Target, a phosphate ABC transporter substrate-binding protein from Pseudomonadaceae: MKPLLTAMFGATLATASTLASAEVAVIMNAGASAAPSQAEVANIFLGKDTSLKGLDQKGWNPTKERFYSALTNKNESQLKSYWSGLVFTGKGQPLQSVDDDAAVIAKVGSEANAIGYIDTSAVNDKVKVLFTLP

Starting design, a 91-residue minibinder: SLKEELLAAAISVMREQIKNVELPEEVKIHRPEIIDLFESQYIKLFDQVGDVEEELIKLYKILSKNVIKQLDRLKNMKSSDEFEEYKDFLS

Co-folded model of the target and the binder:
């Protein structure tokens, strides 16, 4: 085997190590033709864009924290304050909440206009990954 | 202060509206929780505005208008689970 191929294998391992830091997958139906950008997904999950159905997760968990921090730079307190203002002043409606990653996968699999977020370890062949977040 | 007077007035009107609204049986049992949820949100929103008279009056008017929309949502809920999702999202 040529020396360049050996170096490529070593570089691939290092690249794989850096990819292990991507912890959240943004997912849609496997057959979905939509491909919203990260900015468009941020607008969906902040209630500014209702063209797709954003699926939130119930409660506050590490996956949710990573998703909103990376996507919107908001922590739990900031997000709740944002949504309180949006809903109670009539500028938005609450997102639908589902229980966990499995529920997101199930809902995304049954609804072509649904978009959700899960831990990357939960990704399977029933969903399409739009992008990942750290 | 004006903030305290407008907040108390907004809460008083909201409490009477929620107290008297006809709710589905599965939501009706949550009436005290609905009042507590709305009250906590009103307090938070008034705190965010500060002490500018124009902004306080504007907030009062907006909340009064929007409470009707929120009552319609509550009246159309079909289960206790729908209420718990609504509460969890906002609180």
């Amino acid at each position: 085997m040529k020396p360049l191929l050996t170096a490529m294998f070593g570089a691939t391992l290092a690249t794989a190590s850096t990819l292990a830091s991507a912890e959240v997958a943004v997912i849609m139906n496997a057959g979905a033709s939509a491909a919203p950008s990260q900015a468009e997904v941020a607008n969906i999950f902040l209630g500014k864009d209702t063209s797709l159905k954003g699926l939130d997760q119930k409660g506050w968990n590490p996956t949710k924290e990573r998703f909103y921090s990376a996507l919107t730079n908001k922590n739990e307190s900031q997000l709740k304050s944002y949504w309180s203002g949006l809903v109670f002043t009539g500028k938005g409606q609450p997102l639908q909440s589902v229980d966990d990653d499995a529920a997101v996968i199930a809902k995304v699999g049954s609804e072509a206009n649904a978009i959700g977020y899960i831990d990357t370890s939960a990704v399977n062949d029933k969903v399409k990954v739009l992008f990942t977040l750290p | 202060s004006l903030k305290e007077e407008l907040l108390a007035a907004a809460i008083s009107v909201m409490r009477e509206q929620i107290k008297n609204v006809e709710l589905p049986e599965e939501v009706k049992i949550h009436r005290p929780e609905i009042i507590d949820l709305f009250e906590s949100q009103y307090i938070k929103l008034f705190d965010q505005v500060g002490d500018v008279e124009e902004e306080l009056i504007k907030l009062y008017k907006i909340l009064s208008k929007n409470v009707i929309k929120q009552l319609d949502r509550l009246k159309n809920m079909k289960s206790s689970d729908e209420f718990e999702e609504y509460k969890d999202f906002l609180s």

The site combines a helical stretch of the target, including K80, W83, S84, V87, F88 and T89, with its loop residues D56, K58, G59, G90, Q93, P94, L95 and S97. The binder meets it with helices 2, 3 and 4. Below, target residues are labelled as such, and all others are the binder's.

Every structure here is computed, and every effect on binding comes from a model's assessment of the interface rather than from measurement. Each mutant is built from and compared with the reference, the best design up to that point.

Q: Q70, in helix 3, only grazes target V87. What does Q70->Y do?

A: It is strongly disfavored by the calculation, and the model cannot place the binder reliably. A rigid aromatic ring may be too bulky this close to the target's helix.

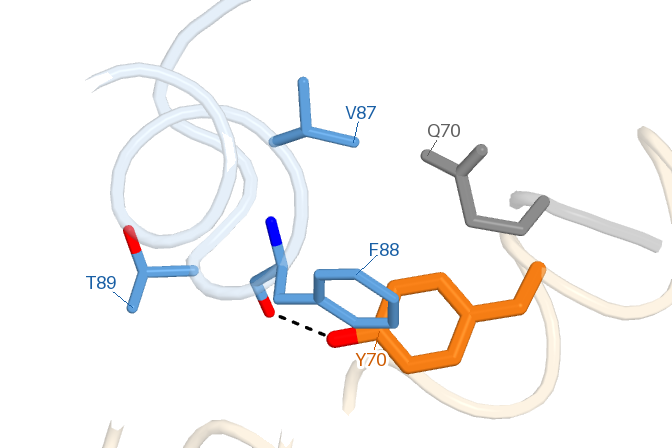
Q70->Y near target V87, F88 and T89, with the old side chain gray, the new one orange and target residues blue. Only one of the repeated predictions is pictured each time, with dashes for its possible hydrogen bonds; some don't hold up in repeat predictions, and the text doesn't count them.

Q: Q48 in helix 2 brushes target S81. In helix 3, N66 hydrogen-bonds to the backbone of target V87 and F88 and rests on target F88 and T89, while K69 skims target G90. E85 in helix 4 forms a salt bridge with target K58. How do Q48->M, N66->D, K69->N and E85->N fare together?

A: The mutant underperforms badly in silico, with no dependable pose. Aspartate lacks asparagine's hydrogen-bond donor, and a neutral residue at 85 cannot form a salt bridge. Either could matter, but the edits cannot be separated.

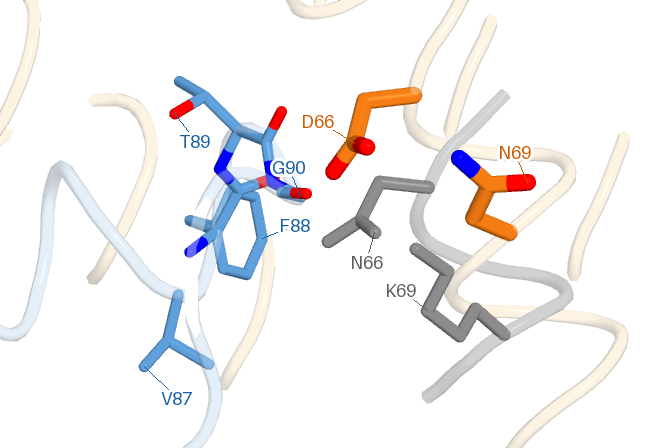
N66->D and K69->N beside target V87, F88, T89 and G90.

Q: F38, in helix 2, lies against target F88. What follows from F38->Y?

A: The calculation favors it, and it becomes the reference. Y38 keeps the same ring contact. Elsewhere, Q70 gains a hydrogen bond to the backbone of target F88, and N66 and K69 settle on target G90, while N66 loses its backbone bonds and its packing on target F88. The hydroxyl has no evident target partner, so the benefit may come from this reseating of helix 3.

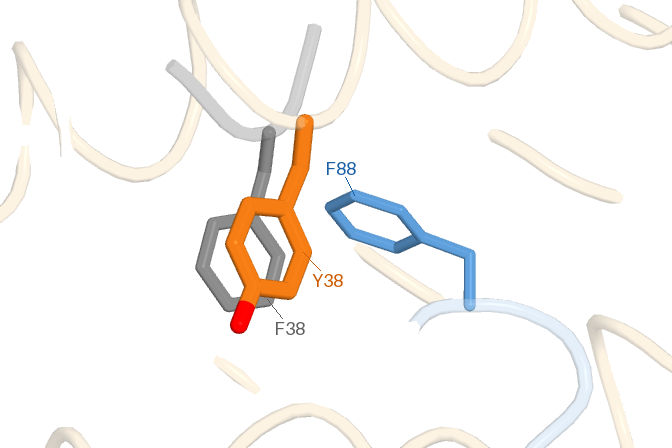
F38->Y next to target F88.

Q: In helix 4, E85 now touches target K58 and S97, and F89 leans on target W83 and P94. What is the effect of E85->D with F89->R?

A: The pair outperforms the reference in silico and is carried forward. D85 stays against target K58 and hydrogen-bonds to target S97. R89 makes a salt bridge with target D56 and also bonds to target S97, although it nears the like-charged target K64. Q70 and R73 reach target Q93, and L90 meets target W83. These polar target loops probably suit charged, hydrogen-bonding partners, but neither edit can be credited alone.

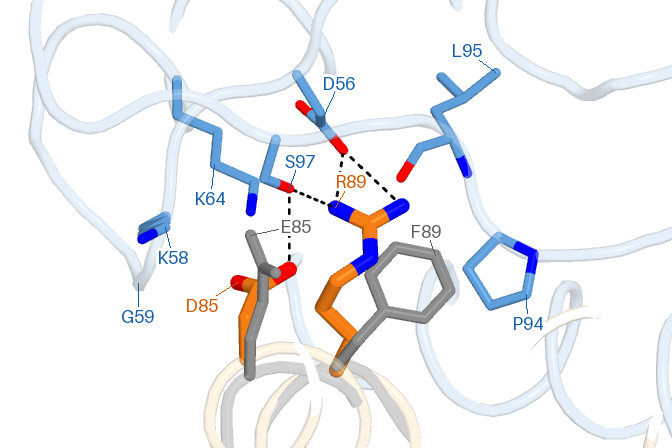
F89->R and E85->D among target D56, K58, G59, K64, P94, L95 and S97.

Q: Y38 contacts target F88, N66 contacts target T89 and G90, and in helix 4, Y86 touches target P94 while D81 has no lasting partner. What about Y38->Q, N66->Q, D81->E and Y86->H?

A: This combination is heavily disfavored by the calculation, and its placement is uncertain. Losing the ring beside target F88 is one plausible cause among several.

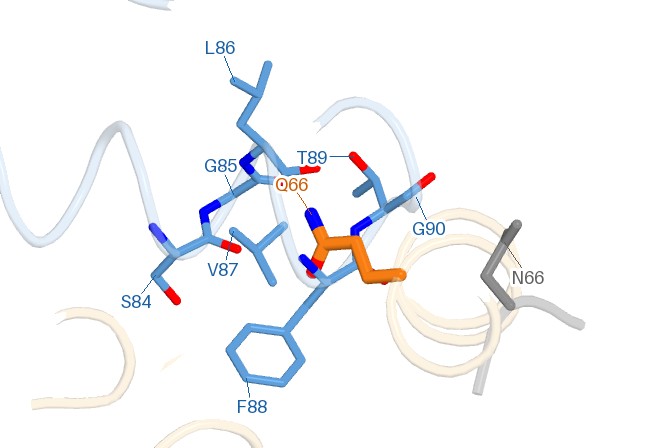
N66->Q, laid onto the reference's pose, near target residues S84 through G90.

Q: Q70 touches target F88 and hydrogen-bonds to its backbone, and its own backbone bonds to target Q93. L90, in helix 4, sits on target W83 and F88. How do Q70->M and L90->F compare?

A: They underperform by a wide margin in silico. M70 packs against target V87 and F88 without hydrogen bonds, and F90 spreads over target W83, S84, V87 and F88. N66 regains its backbone bonds, but Y42 and L45 leave target F88. The added nonpolar bulk may displace helix 2, or the lost glutamine bond may be the cost.

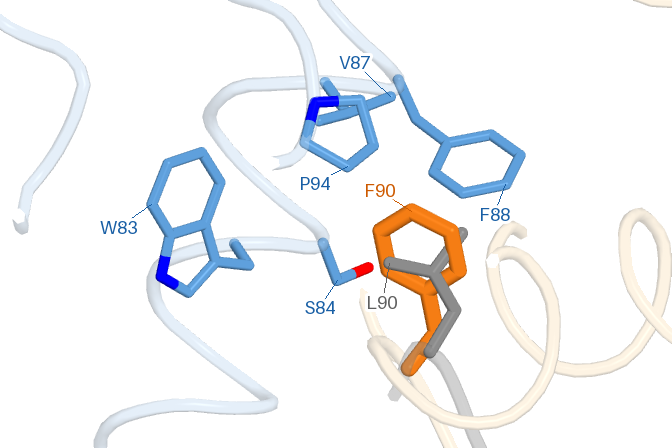
L90->F with target W83, S84, V87, F88 and P94.

Q: V67, in helix 3, makes no persistent contact with the target. Does V67->A matter?

A: The calculation strongly disfavors it. A67 is also clear of the target, yet Q70, D72 and R73 lose contacts with target Q93. In this background, the smaller side chain may change how helix 3 sits.

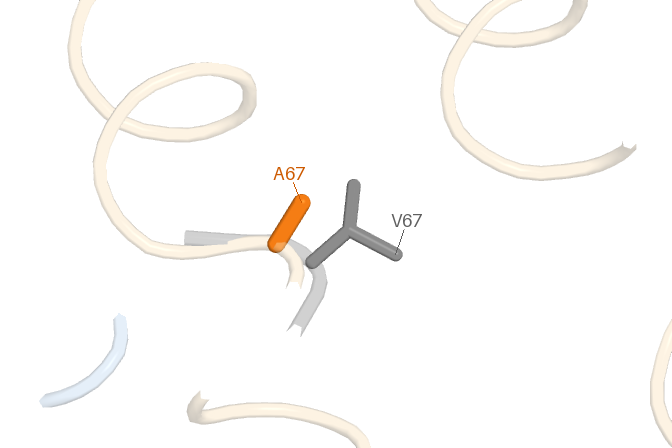
V67->A, with no target residue close enough to draw.

Q: E33, in helix 2, has no regular target partner. What happens with E33->D?

A: It underperforms in silico. D33 stays away from the target. Y42 and L45 come off target F88 and N66 off target T89, while N66 gains backbone bonds and R73 touches target P94. The contacts do not explain why this distant edit shifts the interface.

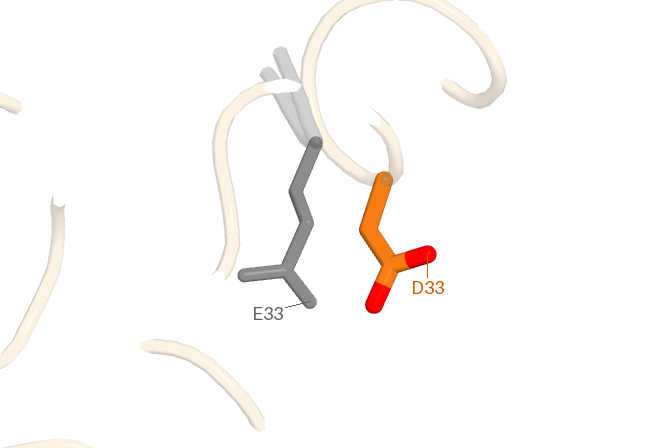
E33->D, with no target residue within drawing range.

Q: L45, in helix 2, rests on target F88. What is the result of L45->V?

A: The mutant is sharply disfavored by the calculation, which finds no convincing arrangement for the complex. Valine is shorter and less comfortable in a helix, so it may give poorer support to the residues around target F88.

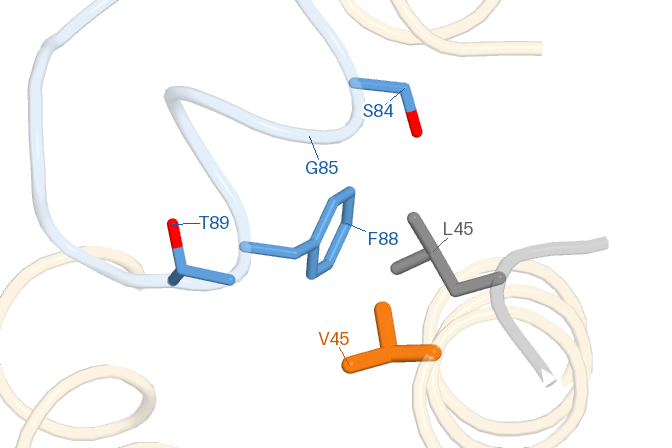
L45->V near target S84, G85, F88 and T89.

Q: K69 lies on target G90, and its backbone hydrogen-bonds to target Q93. How does K69->R do?

A: It underperforms the reference in silico. R69 keeps the packing and bonds to the backbone of target G90, but positions 69, 70 and 72 lose their links to target Q93, and N66 leaves target T89. The broader guanidinium group may gain its bond at the expense of its neighbors' fit.

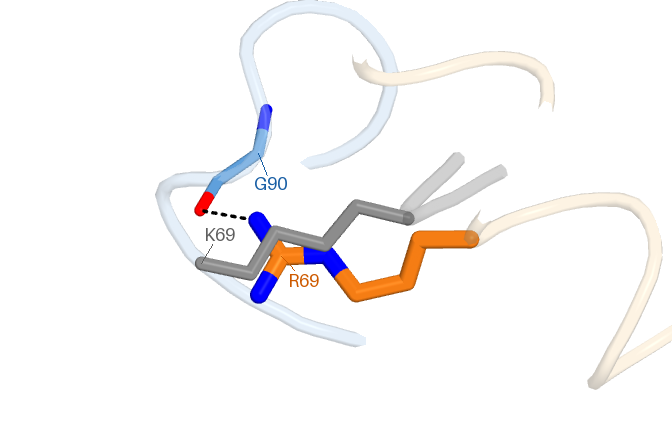
K69->R beside target G90.

Q: D85 touches target K58 and hydrogen-bonds to target S97. What does D85->S bring?

A: It is disfavored by the calculation to a large degree, and no trustworthy pose emerges. Serine can hydrogen-bond, but it probably lacks the reach and the negative charge that suit a spot beside a lysine.

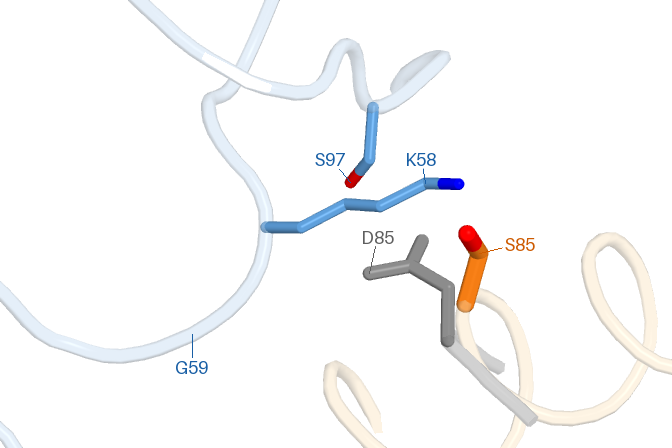
D85->S with target K58, G59 and S97.

Q: L63, in helix 3, presses on target F88. How does L63->A fare?

A: In silico it underperforms severely. A63 no longer holds any target contact, Q70 trades its bond to the backbone of target F88 for one to target Q93, and K69 leaves target G90. Leucine likely forms a wall of the pocket for target F88 that a methyl group cannot replace.

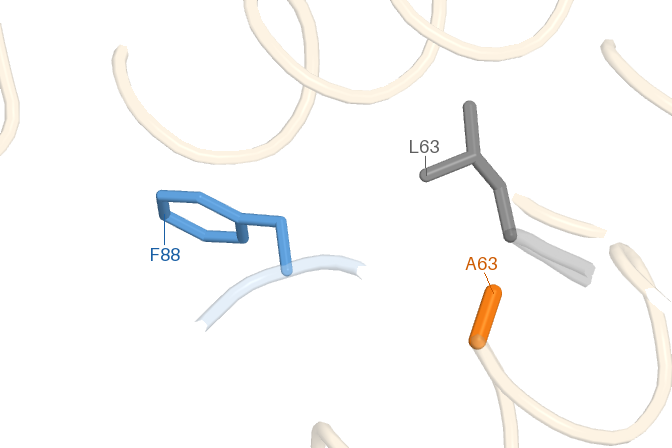
L63->A next to target F88.

Q: Y42 and L63 both contact target F88. R73, in helix 3, touches and bonds to target Q93 and bonds to the backbone of target P94, while the terminal S91 just reaches target K80. What comes of Y42->V, L63->E, R73->K and S91->D?

A: The calculation strongly disfavors the set and leaves the binder's position unresolved. Removing a ring and putting a charge next to target F88 could both spoil the nonpolar pocket, though no edit is isolated.

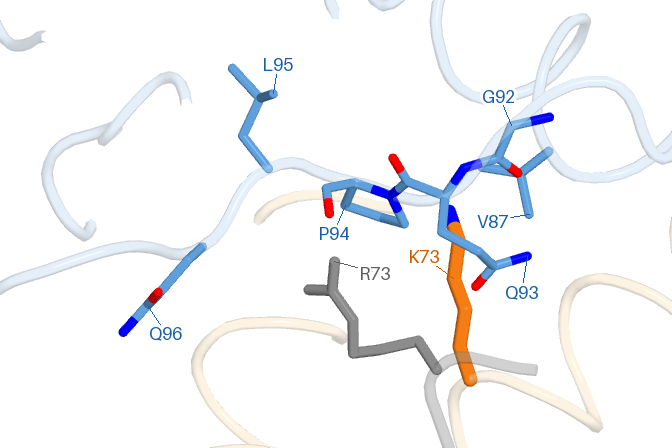
R73->K, overlaid on the reference's pose, near target V87 and G92 through Q96.

Q: Y38 meets target F88, and I62 in helix 3 meets target T89. D85 contacts target K58 and S97, and R89 pairs with target D56 and bonds to target S97. What do Y38->N, I62->L, D85->E and R89->M do together?

A: This mutant underperforms greatly in silico, with no reliable docking. Methionine cannot keep the salt bridge and asparagine cannot supply a ring, so two parts of the interface may suffer at once.

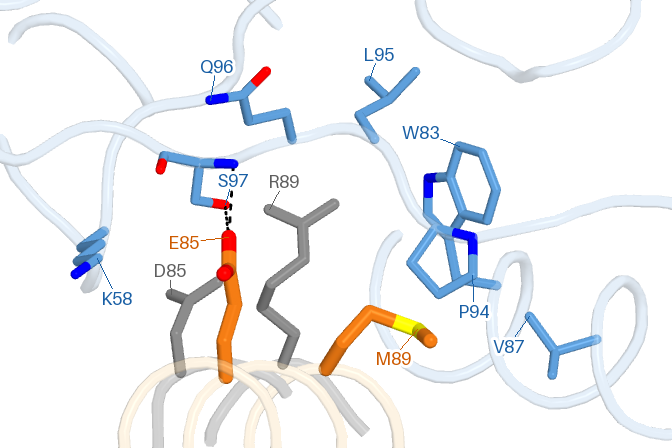
R89->M and D85->E among target K58, W83, V87 and P94 through S97.

Q: K69 sits on target G90, Q70 touches target F88 and bonds to its backbone, and both make backbone bonds to target Q93. How does K69->R behave alongside Q70->H?

A: The pair is strongly disfavored by the calculation, and the pose is uncertain. K69->R alone costs less, which points to histidine or the combination. Like tyrosine, its ring may fit poorly where flexible glutamine reaches the target backbone.

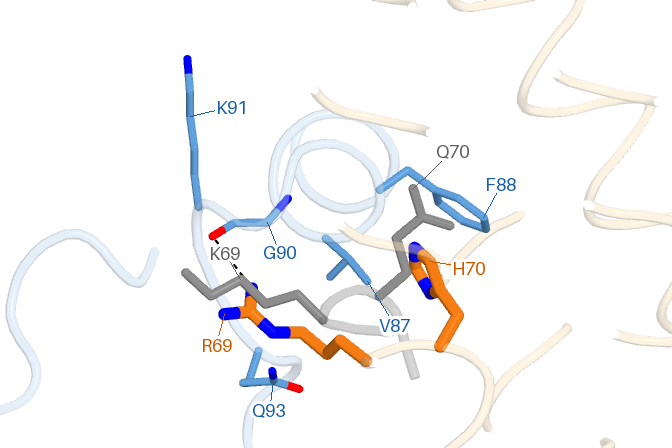
Q70->H and K69->R near target V87, F88, G90, K91 and Q93.

Q: L45 and L63 each pack against target F88. What is the effect of L45->F with L63->M?

A: They underperform heavily in silico. F45 covers target S84, G85 and F88, and L37 joins in on target F88, but M63 hardly reaches that ring and Y42 loses it. N66 and K69 come away from target T89 and G90, respectively. The pocket seems to need a particular shape as well as nonpolar character.

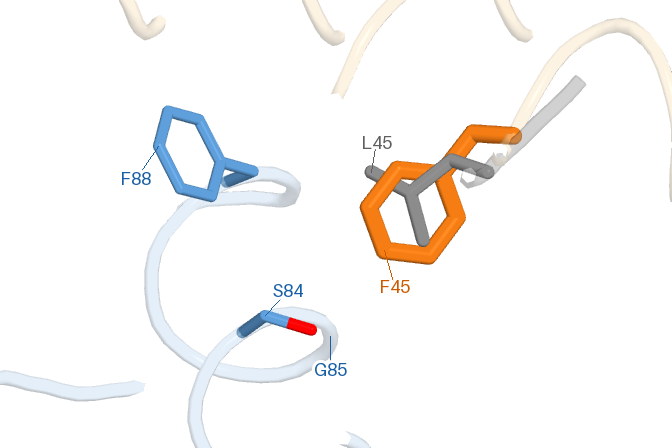
L45->F against target S84, G85 and F88.

Q: Y38 lies against target F88. What happens with Y38->W?

A: The calculation disfavors it by a large margin. W38 still touches target F88, and Q70 gains packing and a backbone bond at target V87, but N66 and K69 lose their packing at target T89 and G90. With tyrosine ahead of both phenylalanine and tryptophan, a single ring seems the best size, and indole may push helix 3 aside.

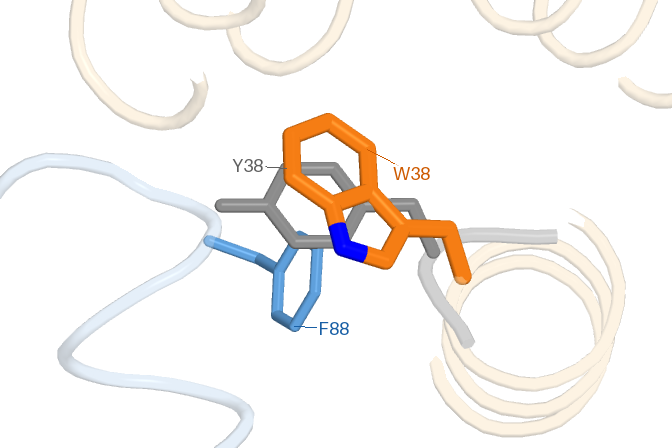
Y38->W beside target F88.

Q: Q41, in helix 2, hydrogen-bonds to target S84 and touches target F88. I62 rests on target T89, while E33 and V67 have no steady target partners. How do E33->D, Q41->I, I62->T and V67->A fare together?

A: The mutant is favored by the calculation and becomes the reference, although E33->D and V67->A each underperform alone. I41 packs on target S84 and F88, T62 stays on target T89, and D33 and A67 remain out of contact. Q70 bonds to the backbone of target V87, R73 meets target P94 and R89 meets target L95, while L45 and N66 lose their packing. Isoleucine may suit the edge of the aromatic ring, but the gain belongs to the whole set.

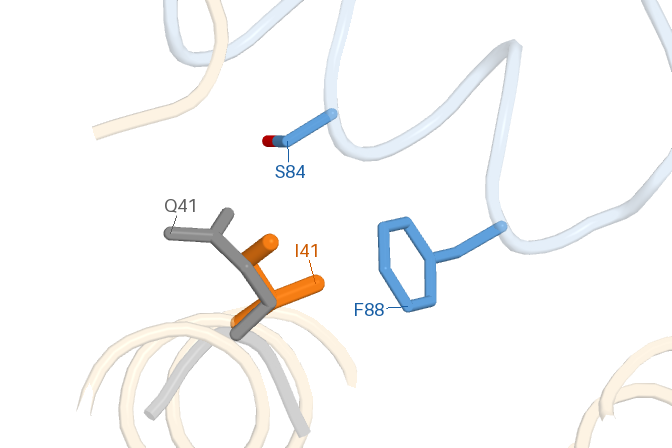
Q41->I with target S84 and F88.

Q: D85 still contacts target K58 and hydrogen-bonds to target S97. What does D85->Q do?

A: It underperforms in silico. Q85 touches target K58 but loses the bond to target S97. D81 forms a salt bridge with target K58, and R89 bonds to target S97 and touches target P94, which R73 leaves. These replacements apparently fall short of a compact acidic residue at 85.

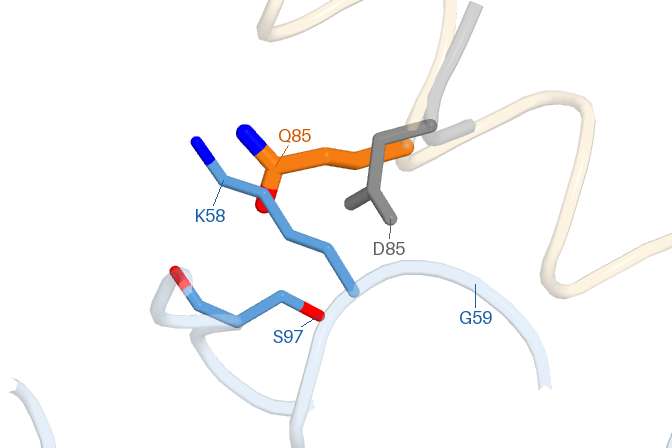
D85->Q near target K58, G59 and S97.

The best design carries E33->D, F38->Y, Q41->I, I62->T, V67->A, E85->D and F89->R. It far outperforms the starting design in silico, and its interface is predicted with confidence.

Final design: SLKEELLAAAISVMREQIKNVELPEEVKIHRPDIIDLYESIYIKLFDQVGDVEEELIKLYKTLSKNAIKQLDRLKNMKSSDEFEDYKDRLS

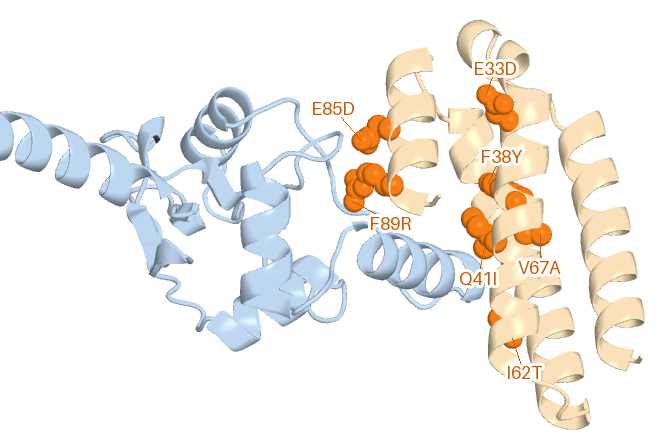
The whole final complex, with the target pale blue, the binder pale orange and side chains that differ from the start as orange spheres.

The predictions favor a fitted, largely nonpolar pocket around target F88, lined by Y38, I41, Y42 and L63. Tyrosine is preferred at 38 and leucine at 63, and leucine is worth keeping at 45 even without a final direct contact. Alongside, T62 rests on target T89, R73 on target P94 and L90 on target W83 and S84. At 70, the model prefers glutamine, which can both pack on target F88 and bond to the backbone of target V87.

On helix 4, the predictions favor charge: a short acid at 85 for target K58 and S97, and arginine at 89 for target D56 and the backbone of target L95. D88 adds a salt bridge with target K80, despite lying near the like-charged target E76.

The results argue against shrinking the pocket's leucines, adding bulkier rings around target F88, placing a ring at 70, swapping lysine for arginine at 69 or neutralizing 85. Residues away from the interface are best judged in context, since edits disfavored alone can belong to a favored combination.